# Mutations in a minibinder against an EthD domain-containing protein

The target is an EthD domain-containing protein from Auricularia subglabra.

Target sequence: MPQLVKLSLYIKRKEGVSMEFFHKHWSGEHAKIIMGLPIAQKVLVKYCQYHVNSQQLAALSAITKPVHFDGVAEFWGRSYEDLAAFISDPEFIRLVWPDGEKFLDTAASEAFIGYEAVKHEVKVESEM

Starting binder sequence: DDDDGKVYKRRVRRKGKEFNFVGVRHKGRIYVQVVITDDLDDENPPVKFFLPPLKVKDEEELEELVEEVVEEILR

Computed backbone of the complex, before any changes:
């Protein structure tokens, strides 16, 4: 079975935006815009948002140097071409980036593209 | 804006690379993304792109941006 590829966009909260608004808008309206794109329905296998817990991150600074991002948008696809088509799609450019300017420091965004090698996974009961 | 949502596409092949530019007009600007791939790697080609999308005023500036990006990447 072919290995999925992953695009990770590291994002930072816009100066002057509260942590509450950042997480709520990202999880809500921003995510709806992305999943409403025909290109997303066509090429994305999975879309996840890693929401950084700022209190827990601050506690980690006592034992390690924490990252300076507030979240990671994670997109899986079947090929690098599919992920490239996703980020360069005209509707993505027109709708997603301007919405991102409401709550993200878009100039501070960074990205990795590659693949995941899963070494352990256990299913967790969803009803709990 | 009369042209809001208009899509611009430019492709440049040079020195073994392919540059695919997509511009979208939005609120009086053209927002431009570029995806750069190696021409000879057709299975899993390296993908390079810019974040955030670049902004230009009009189609004339789009043409200038295309050449500037190609020159910078191939430097």
């Amino acid at each position: 079975m072919p290995q999925l590829v992953k695009l990770s966009l590291y994002i930072k909260r816009k100066e002057g935006v509260s942590m509450e608004f950042f997480h709520k808008h990202w999880s809500g309206e921003h995510a709806k815009i992305i999943m409403g794109l025909p290109i997303a329905q066509k090429v994305l296998v999975k879309y996840c948002q890693y929401h950084v817990n700022s209190q827990q991150l601050a506690a980690l600074s006592a034992i390690t140097k924490p990252v300076h991002f507030d979240g990671v948008a994670e997109f899986w696809g079947r090929s690098y071409e599919d992920l490239a088509a996703f980020i360069s799609d005209p509707e993505f450019i027109r709708l997603v980036w301007p919405d991102g300017e409401k709550f993200l420091d878009t100039a501070a965004s960074e990205a990795f593209i590659g693949y995941e090698a899963v070494k352990h996974e256990v299913k967790v009961e969803s009803e709990m | 804006d009369d042209d809001d949502g208009k899509v611009y596409k430019r492709r440049v092949r040079r020195k073994g690379k392919e540059f695919n530019f997509v511009g979208v007009r939005h609120k009086g600007r053209i927002y431009v993304q570029v995806v750069i791939t190696d021409d000879l790697d057709d299975e899993n080609p390296p993908v390079k792109f810019f974040l955030p999308p670049l902004k230009v005023k009009d189609e004339e500036e789009l043409e200038e941006l295309v050449e500037e990006v190609v020159e910078e990447i191939l430097r």

Every structure and every effect on binding described here is computed, and none has been measured.

1. The first mutant combines V7I and V35G and is a poorer predicted binder than the starting design, which remains the incumbent. The binder's Val7, on strand 1, rests on target Pro90, and its Val35, on strand 3, on target Ala84. The mutant cannot be placed reliably on the target. Glycine removes a packing side chain and tends to loosen a strand, but its effect cannot be separated from that of V7I.

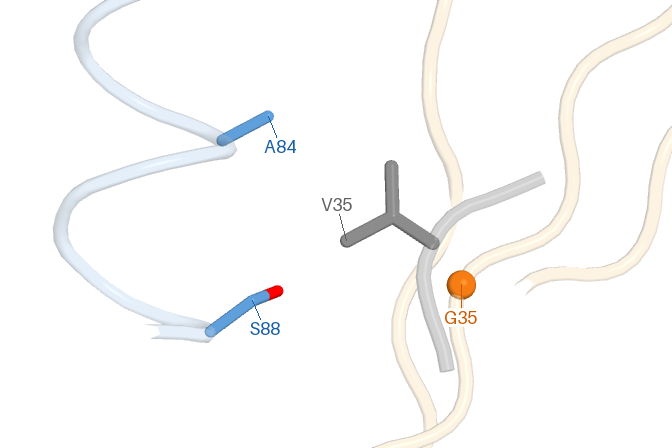
V35G beside target Ala84 and Ser88, with the old side chain in gray, the new in orange and target residues in blue. Throughout, dashed lines are the polar contacts of just the one model drawn; the description keeps to bonds found in a majority of the models.

2. With V35L and K55R, predicted affinity is essentially unchanged, and the incumbent stays. The leucine reaches beyond target Ala84 to Ile87 and Ser88, while the arginine gives up the salt bridge between binder Lys55, on strand 5, and target Glu101. A gain may be offsetting a loss, or both changes may matter little.

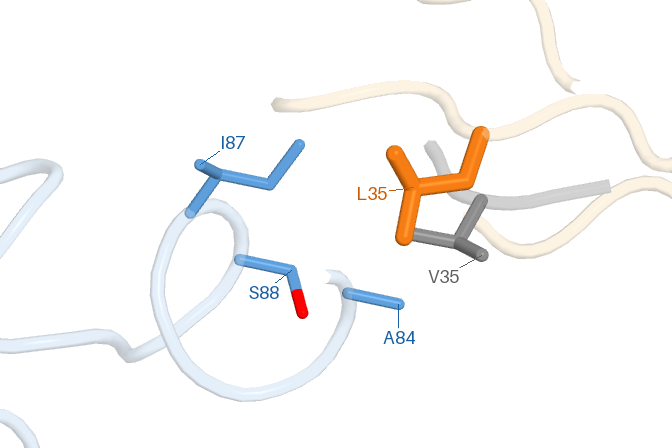
V35L with target Ala84, Ile87 and Ser88.

3. V47I alone increases predicted affinity and is carried forward. On strand 4 of the binder, the valine touches target Tyr80; isoleucine keeps that contact and also reaches Ala84. The extra carbon probably fills space against the target helix while preserving the beta-branching that suits a strand.

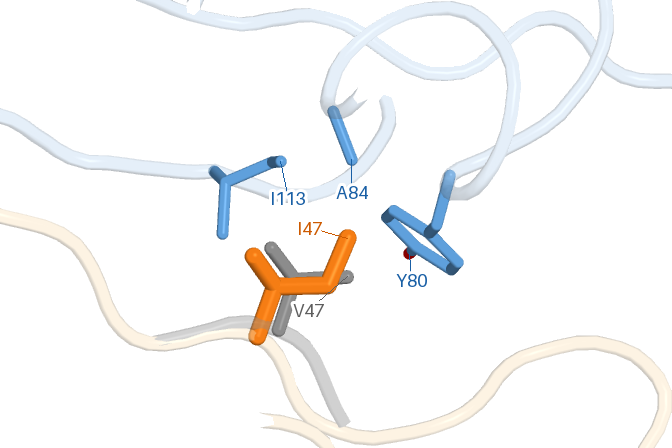
V47I with target Tyr80, Ala84 and Ile113.

4. The mutant carrying V24T and P53I ranks far lower than the incumbent. The binder's Val24, on strand 2, lies against target Pro90, Ile93 and Arg94, and its loop residue Pro53 against target Trp97. No dependable complex is predicted after the change. Threonine puts a hydroxyl into a largely nonpolar contact and isoleucine removes proline's backbone constraint, so either could be responsible.

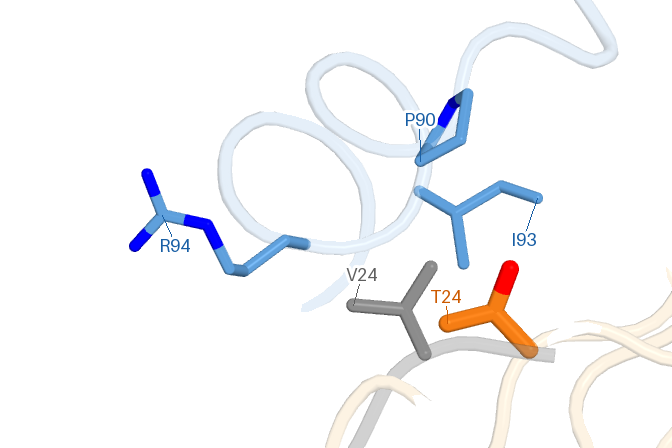
V24T with target Pro90, Ile93 and Arg94.

5. Pairing V24I with I47S sharply decreases predicted affinity. Serine is too small and polar to reproduce the packing of binder Ile47 on target Tyr80 and Ala84, and a larger residue at binder position 24 may crowd target Pro90, Ile93 and Arg94. Both are inferences, since the mutant's position on the target is uncertain.

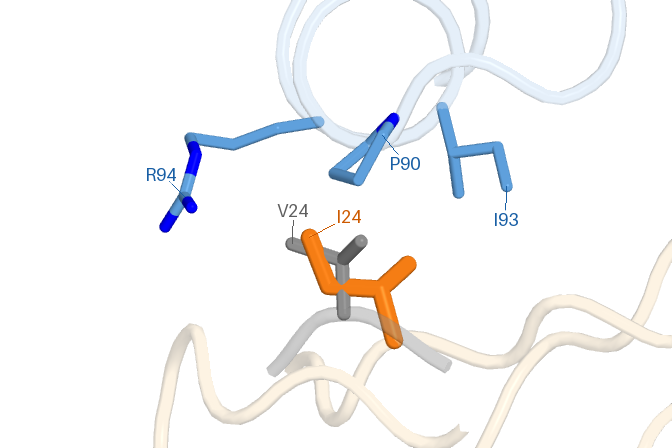
V24I with target Pro90, Ile93 and Arg94.

6. D4E and E43P, both in binder loops, give a better predicted binder, which becomes the incumbent. Where Asp4 only grazes target Arg94, the longer Glu4 forms a salt bridge with it, and binder Tyr31 also gains contact with target Ile93. Position 43 has no persistent target contact before or after. The salt bridge is the more visible explanation, although proline could contribute by stiffening its loop.

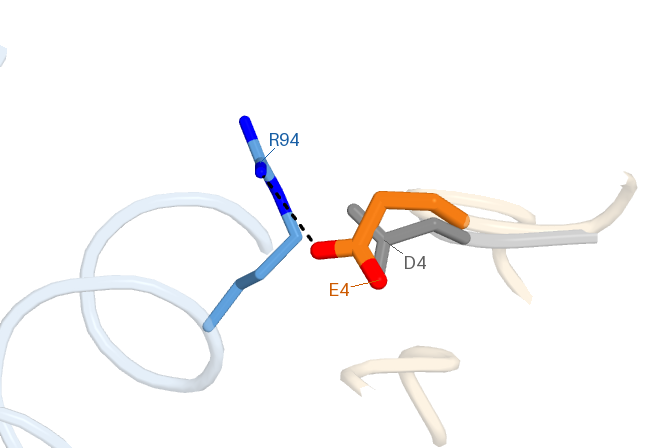
D4E with target Arg94.

7. Predicted affinity is far lower with E4K and P52I. Lysine puts a positive charge where binder Glu4 pairs with target Arg94, and isoleucine replaces a loop proline that sits against target Trp97, Thr106 and Ala107. Charge repulsion and a reshaped loop are both plausible causes, but there is no trustworthy bound structure in which to examine them.

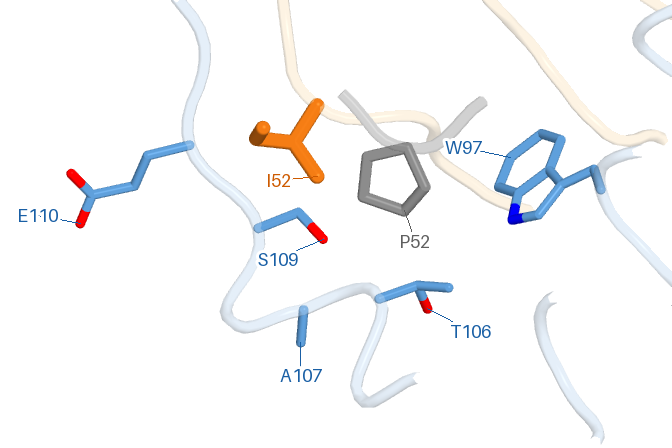
P52I with target Trp97, Thr106, Ala107, Ser109 and Glu110.

8. P52R by itself ranks far lower. The arginine still meets target Thr106 and Ala107 but loses Trp97, as does the neighbouring binder Leu51. The binder's Gln33 picks up that tryptophan, while its Tyr31 leaves target Ile93. In this incumbent, proline seems to help hold the loop against the indole ring.

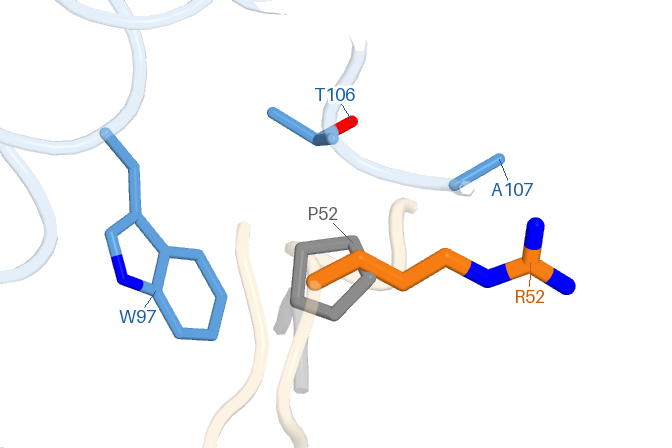
P52R with target Trp97, Thr106 and Ala107.

9. V24I together with K55Q makes a much poorer predicted binder, with no convincing placement on the target. Neutral glutamine cannot keep the salt bridge to target Glu101, and isoleucine again adds bulk against target Pro90, Ile93 and Arg94. Suspicion falls on V24I, because both mutants containing it fare badly and mutant 2 loses the bridge without a net cost, but it is never tested alone.

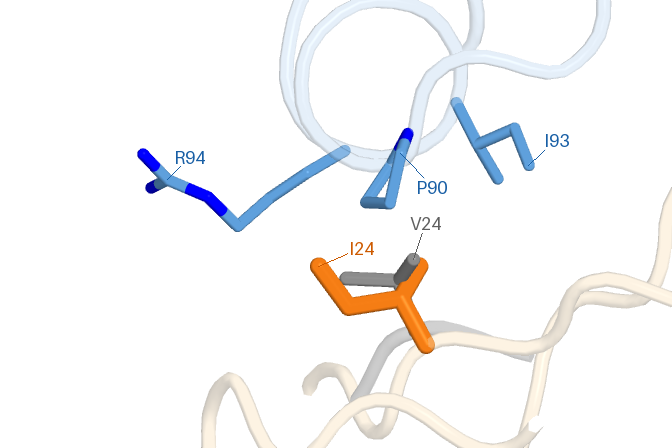
V24I with target Pro90, Ile93 and Arg94.

10. With V22H, predicted affinity decreases steeply. The binder's Val22, on strand 2, covers target Pro90 and Ile93, whereas histidine lies against Ser88 instead. Binder Gln33 gains a hydrogen bond to the backbone of target Ile87, but binder Tyr31, Val35 and Pro52 lose target Pro98, Ala84 and Ala107, respectively. Such scattered changes suggest that the larger, more polar ring fits this patch poorly and shifts the whole sheet.

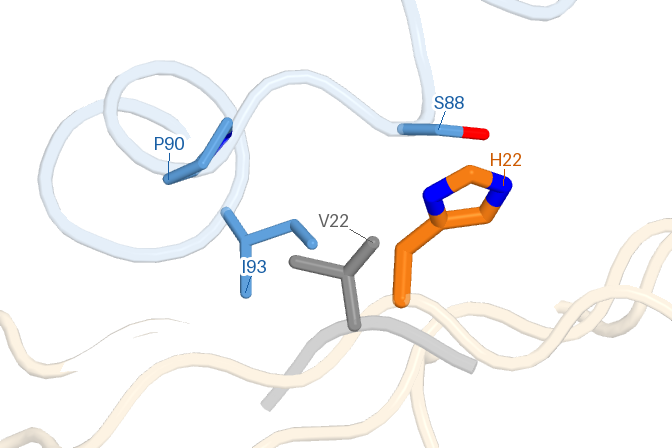
V22H with target Ser88, Pro90 and Ile93.

11. The single mutation P53R yields a far poorer predicted binder. In the incumbent, Pro53 lies against target Trp97; with arginine, the binder finds no well-defined position. Proline offers a compact ring that packs well on aromatics and also restrains the backbone, and a long, charged side chain probably supplies neither service here. This reading also fits mutant 4, which includes P53I.

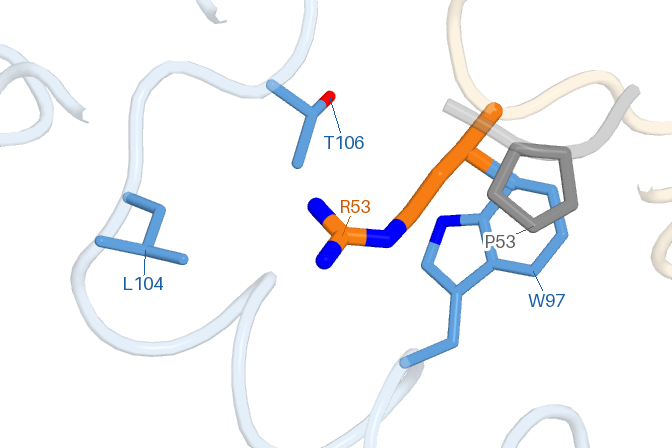
P53R with target Trp97, Leu104 and Thr106.

12. N44E with K48S ranks higher, and both mutations pass into the incumbent. The binder's loop residue Asn44 has no lasting target contact at this stage, whereas Glu44 leans on target Tyr80, presumably helped by its additional methylene. Position 48, on strand 4, makes no stable contact as lysine or serine. The added packing may explain the gain, though an indirect effect of K48S is possible.

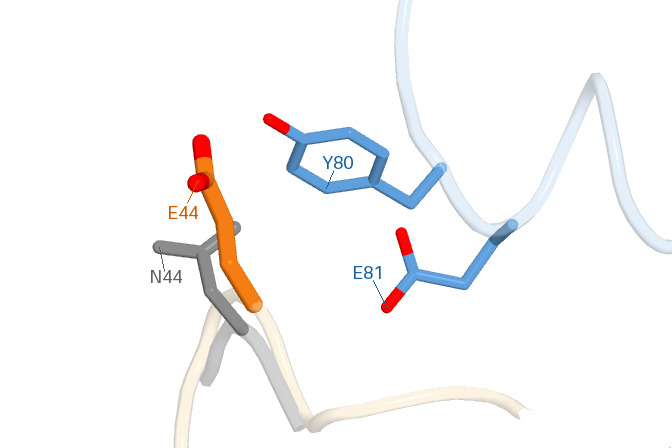
N44E with target Tyr80 and Glu81.

13. Combining P46L and P52R decreases predicted affinity. Binder loop position 46 does not engage the target with either side chain. Arg52 keeps target Thr106 and trades Trp97 for Ala107, while binder Leu51 loses target Leu9 and Trp97, and binder Tyr31 loses target Ile93. New contacts from binder Gln33 to target Ile87 and Trp97 apparently do not compensate, although P46L may carry a cost of its own.

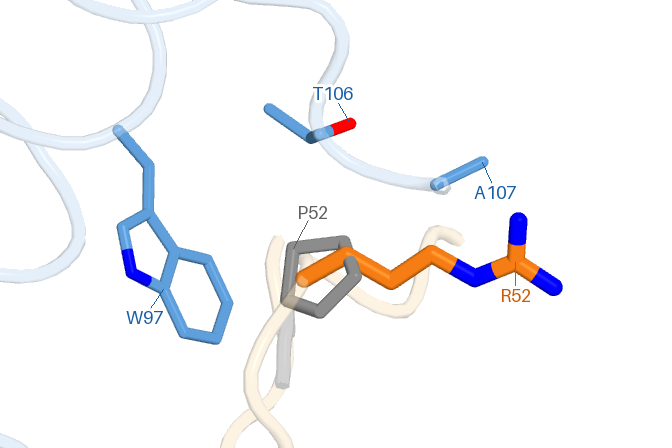
P52R with target Trp97, Thr106 and Ala107.

14. P52R alone, now on the incumbent containing Glu44 and Ser48, ranks about level and is not kept. Arginine again trades target Trp97 for Ala107. Binder Tyr31 moves from target Ile93 to Trp97, and binder Gln33 gains target Ile87 and Trp97, while binder Ile47 and Leu51 lose target Ala84 and Leu9, respectively. Unlike in mutants 8 and 13, Leu51 keeps its hold on the tryptophan, which may soften the effect. The cost of P52R thus appears to depend on the surrounding sequence, and P46L probably contributes to the decrease in mutant 13.

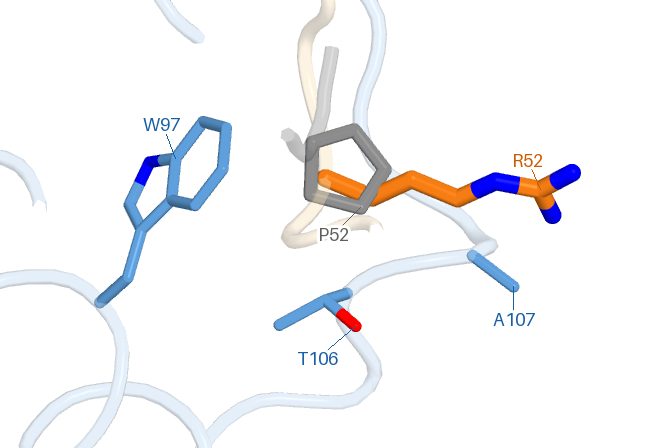
P52R with target Trp97, Thr106 and Ala107.

15. The V7T and L51N mutant has much lower predicted affinity. Threonine preserves the contact with target Pro90. The binder's loop residue Leu51, however, nestles among target Leu9, Trp97, Ser109, Glu110 and Ala111, and asparagine loses the tryptophan and only brushes the rest. Loss of this hydrophobic packing is the likelier cause, though the mutations are not separated.

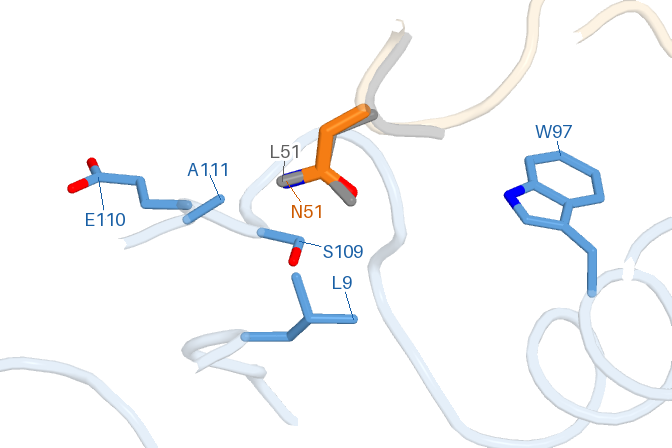
L51N with target Leu9, Trp97, Ser109, Glu110 and Ala111.

16. P43V plus K55L ranks lower than the incumbent. Valine loses the marginal contact between binder Pro43 and target Glu81, and leucine abolishes the salt bridge to target Glu101 without making a replacement contact. Either the missing charge pair or a more flexible loop could account for the decrease.

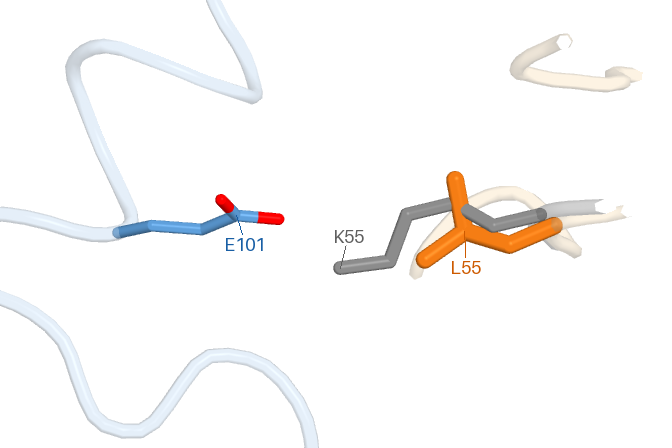
K55L with target Glu101.

17. L51F gives a far poorer predicted binder. Phenylalanine touches the same target residues as leucine, namely Leu9, Trp97, Ser109, Glu110 and Ala111, so the local contacts do not explain the result. Elsewhere, the salt bridge from binder Glu4 to target Arg94 disappears, hinting that the bulkier ring changes how the binder sits.

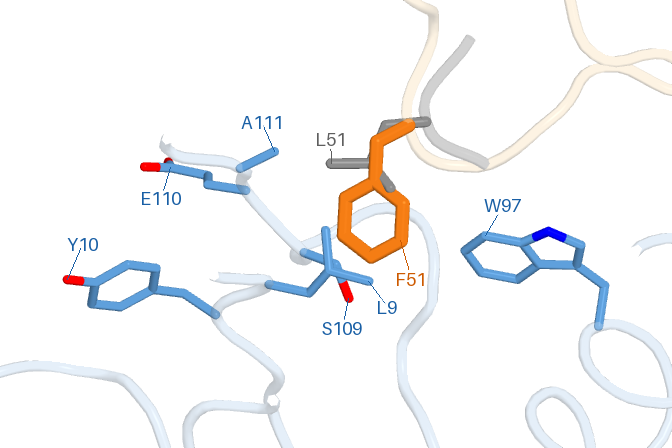
L51F with target Leu9, Tyr10, Trp97, Ser109, Glu110 and Ala111.

The best design overall is mutant 12, which carries D4E, E43P, N44E, V47I and K48S. It ranks far higher than the starting design, and its interface is predicted with confidence.

Final binder sequence: DDDEGKVYKRRVRRKGKEFNFVGVRHKGRIYVQVVITDDLDDPEPPISFFLPPLKVKDEEELEELVEEVVEEILR

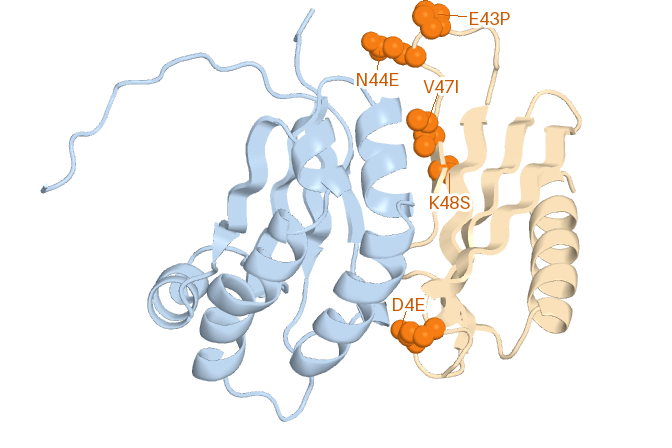
The whole final complex, with the target in pale blue, the binder in pale orange and side chains that differ from the start as orange spheres.

Against this target, the predictions favor a sheet that lays compact nonpolar side chains along the helical surface. The binder's Val7, Val22 and Val24 cover the patch around target Pro90 and Ile93, supported by binder His26, Tyr31 and Gln33. Binder Val35 meets target Ala84, binder Phe49 meets target Leu7 and Ile87, and isoleucine at position 47, preferred over valine, spans target Tyr80 and Ala84. They also favor a loop of Leu51, Pro52 and Pro53 wrapped against target Trp97, with the leucine reaching the target's strands. Around this core, the binder's Glu4 and Lys55 pair with target Arg94 and Glu101, and its Glu44 rests on target Tyr80, although none of these charged residues is tested alone.

The clearest things to avoid, for predicted affinity, are histidine at binder position 22, phenylalanine at 51 and arginine at 53, while arginine at 52 is at best neutral. Paired mutations argue less directly against replacing Val24, putting glycine at 35, placing small polar residues at 47 or 51, reversing the charge at 4 or removing it at 55. Each predicted gain includes a side chain lengthened just enough to reach a nearby target residue, with the central packing left intact.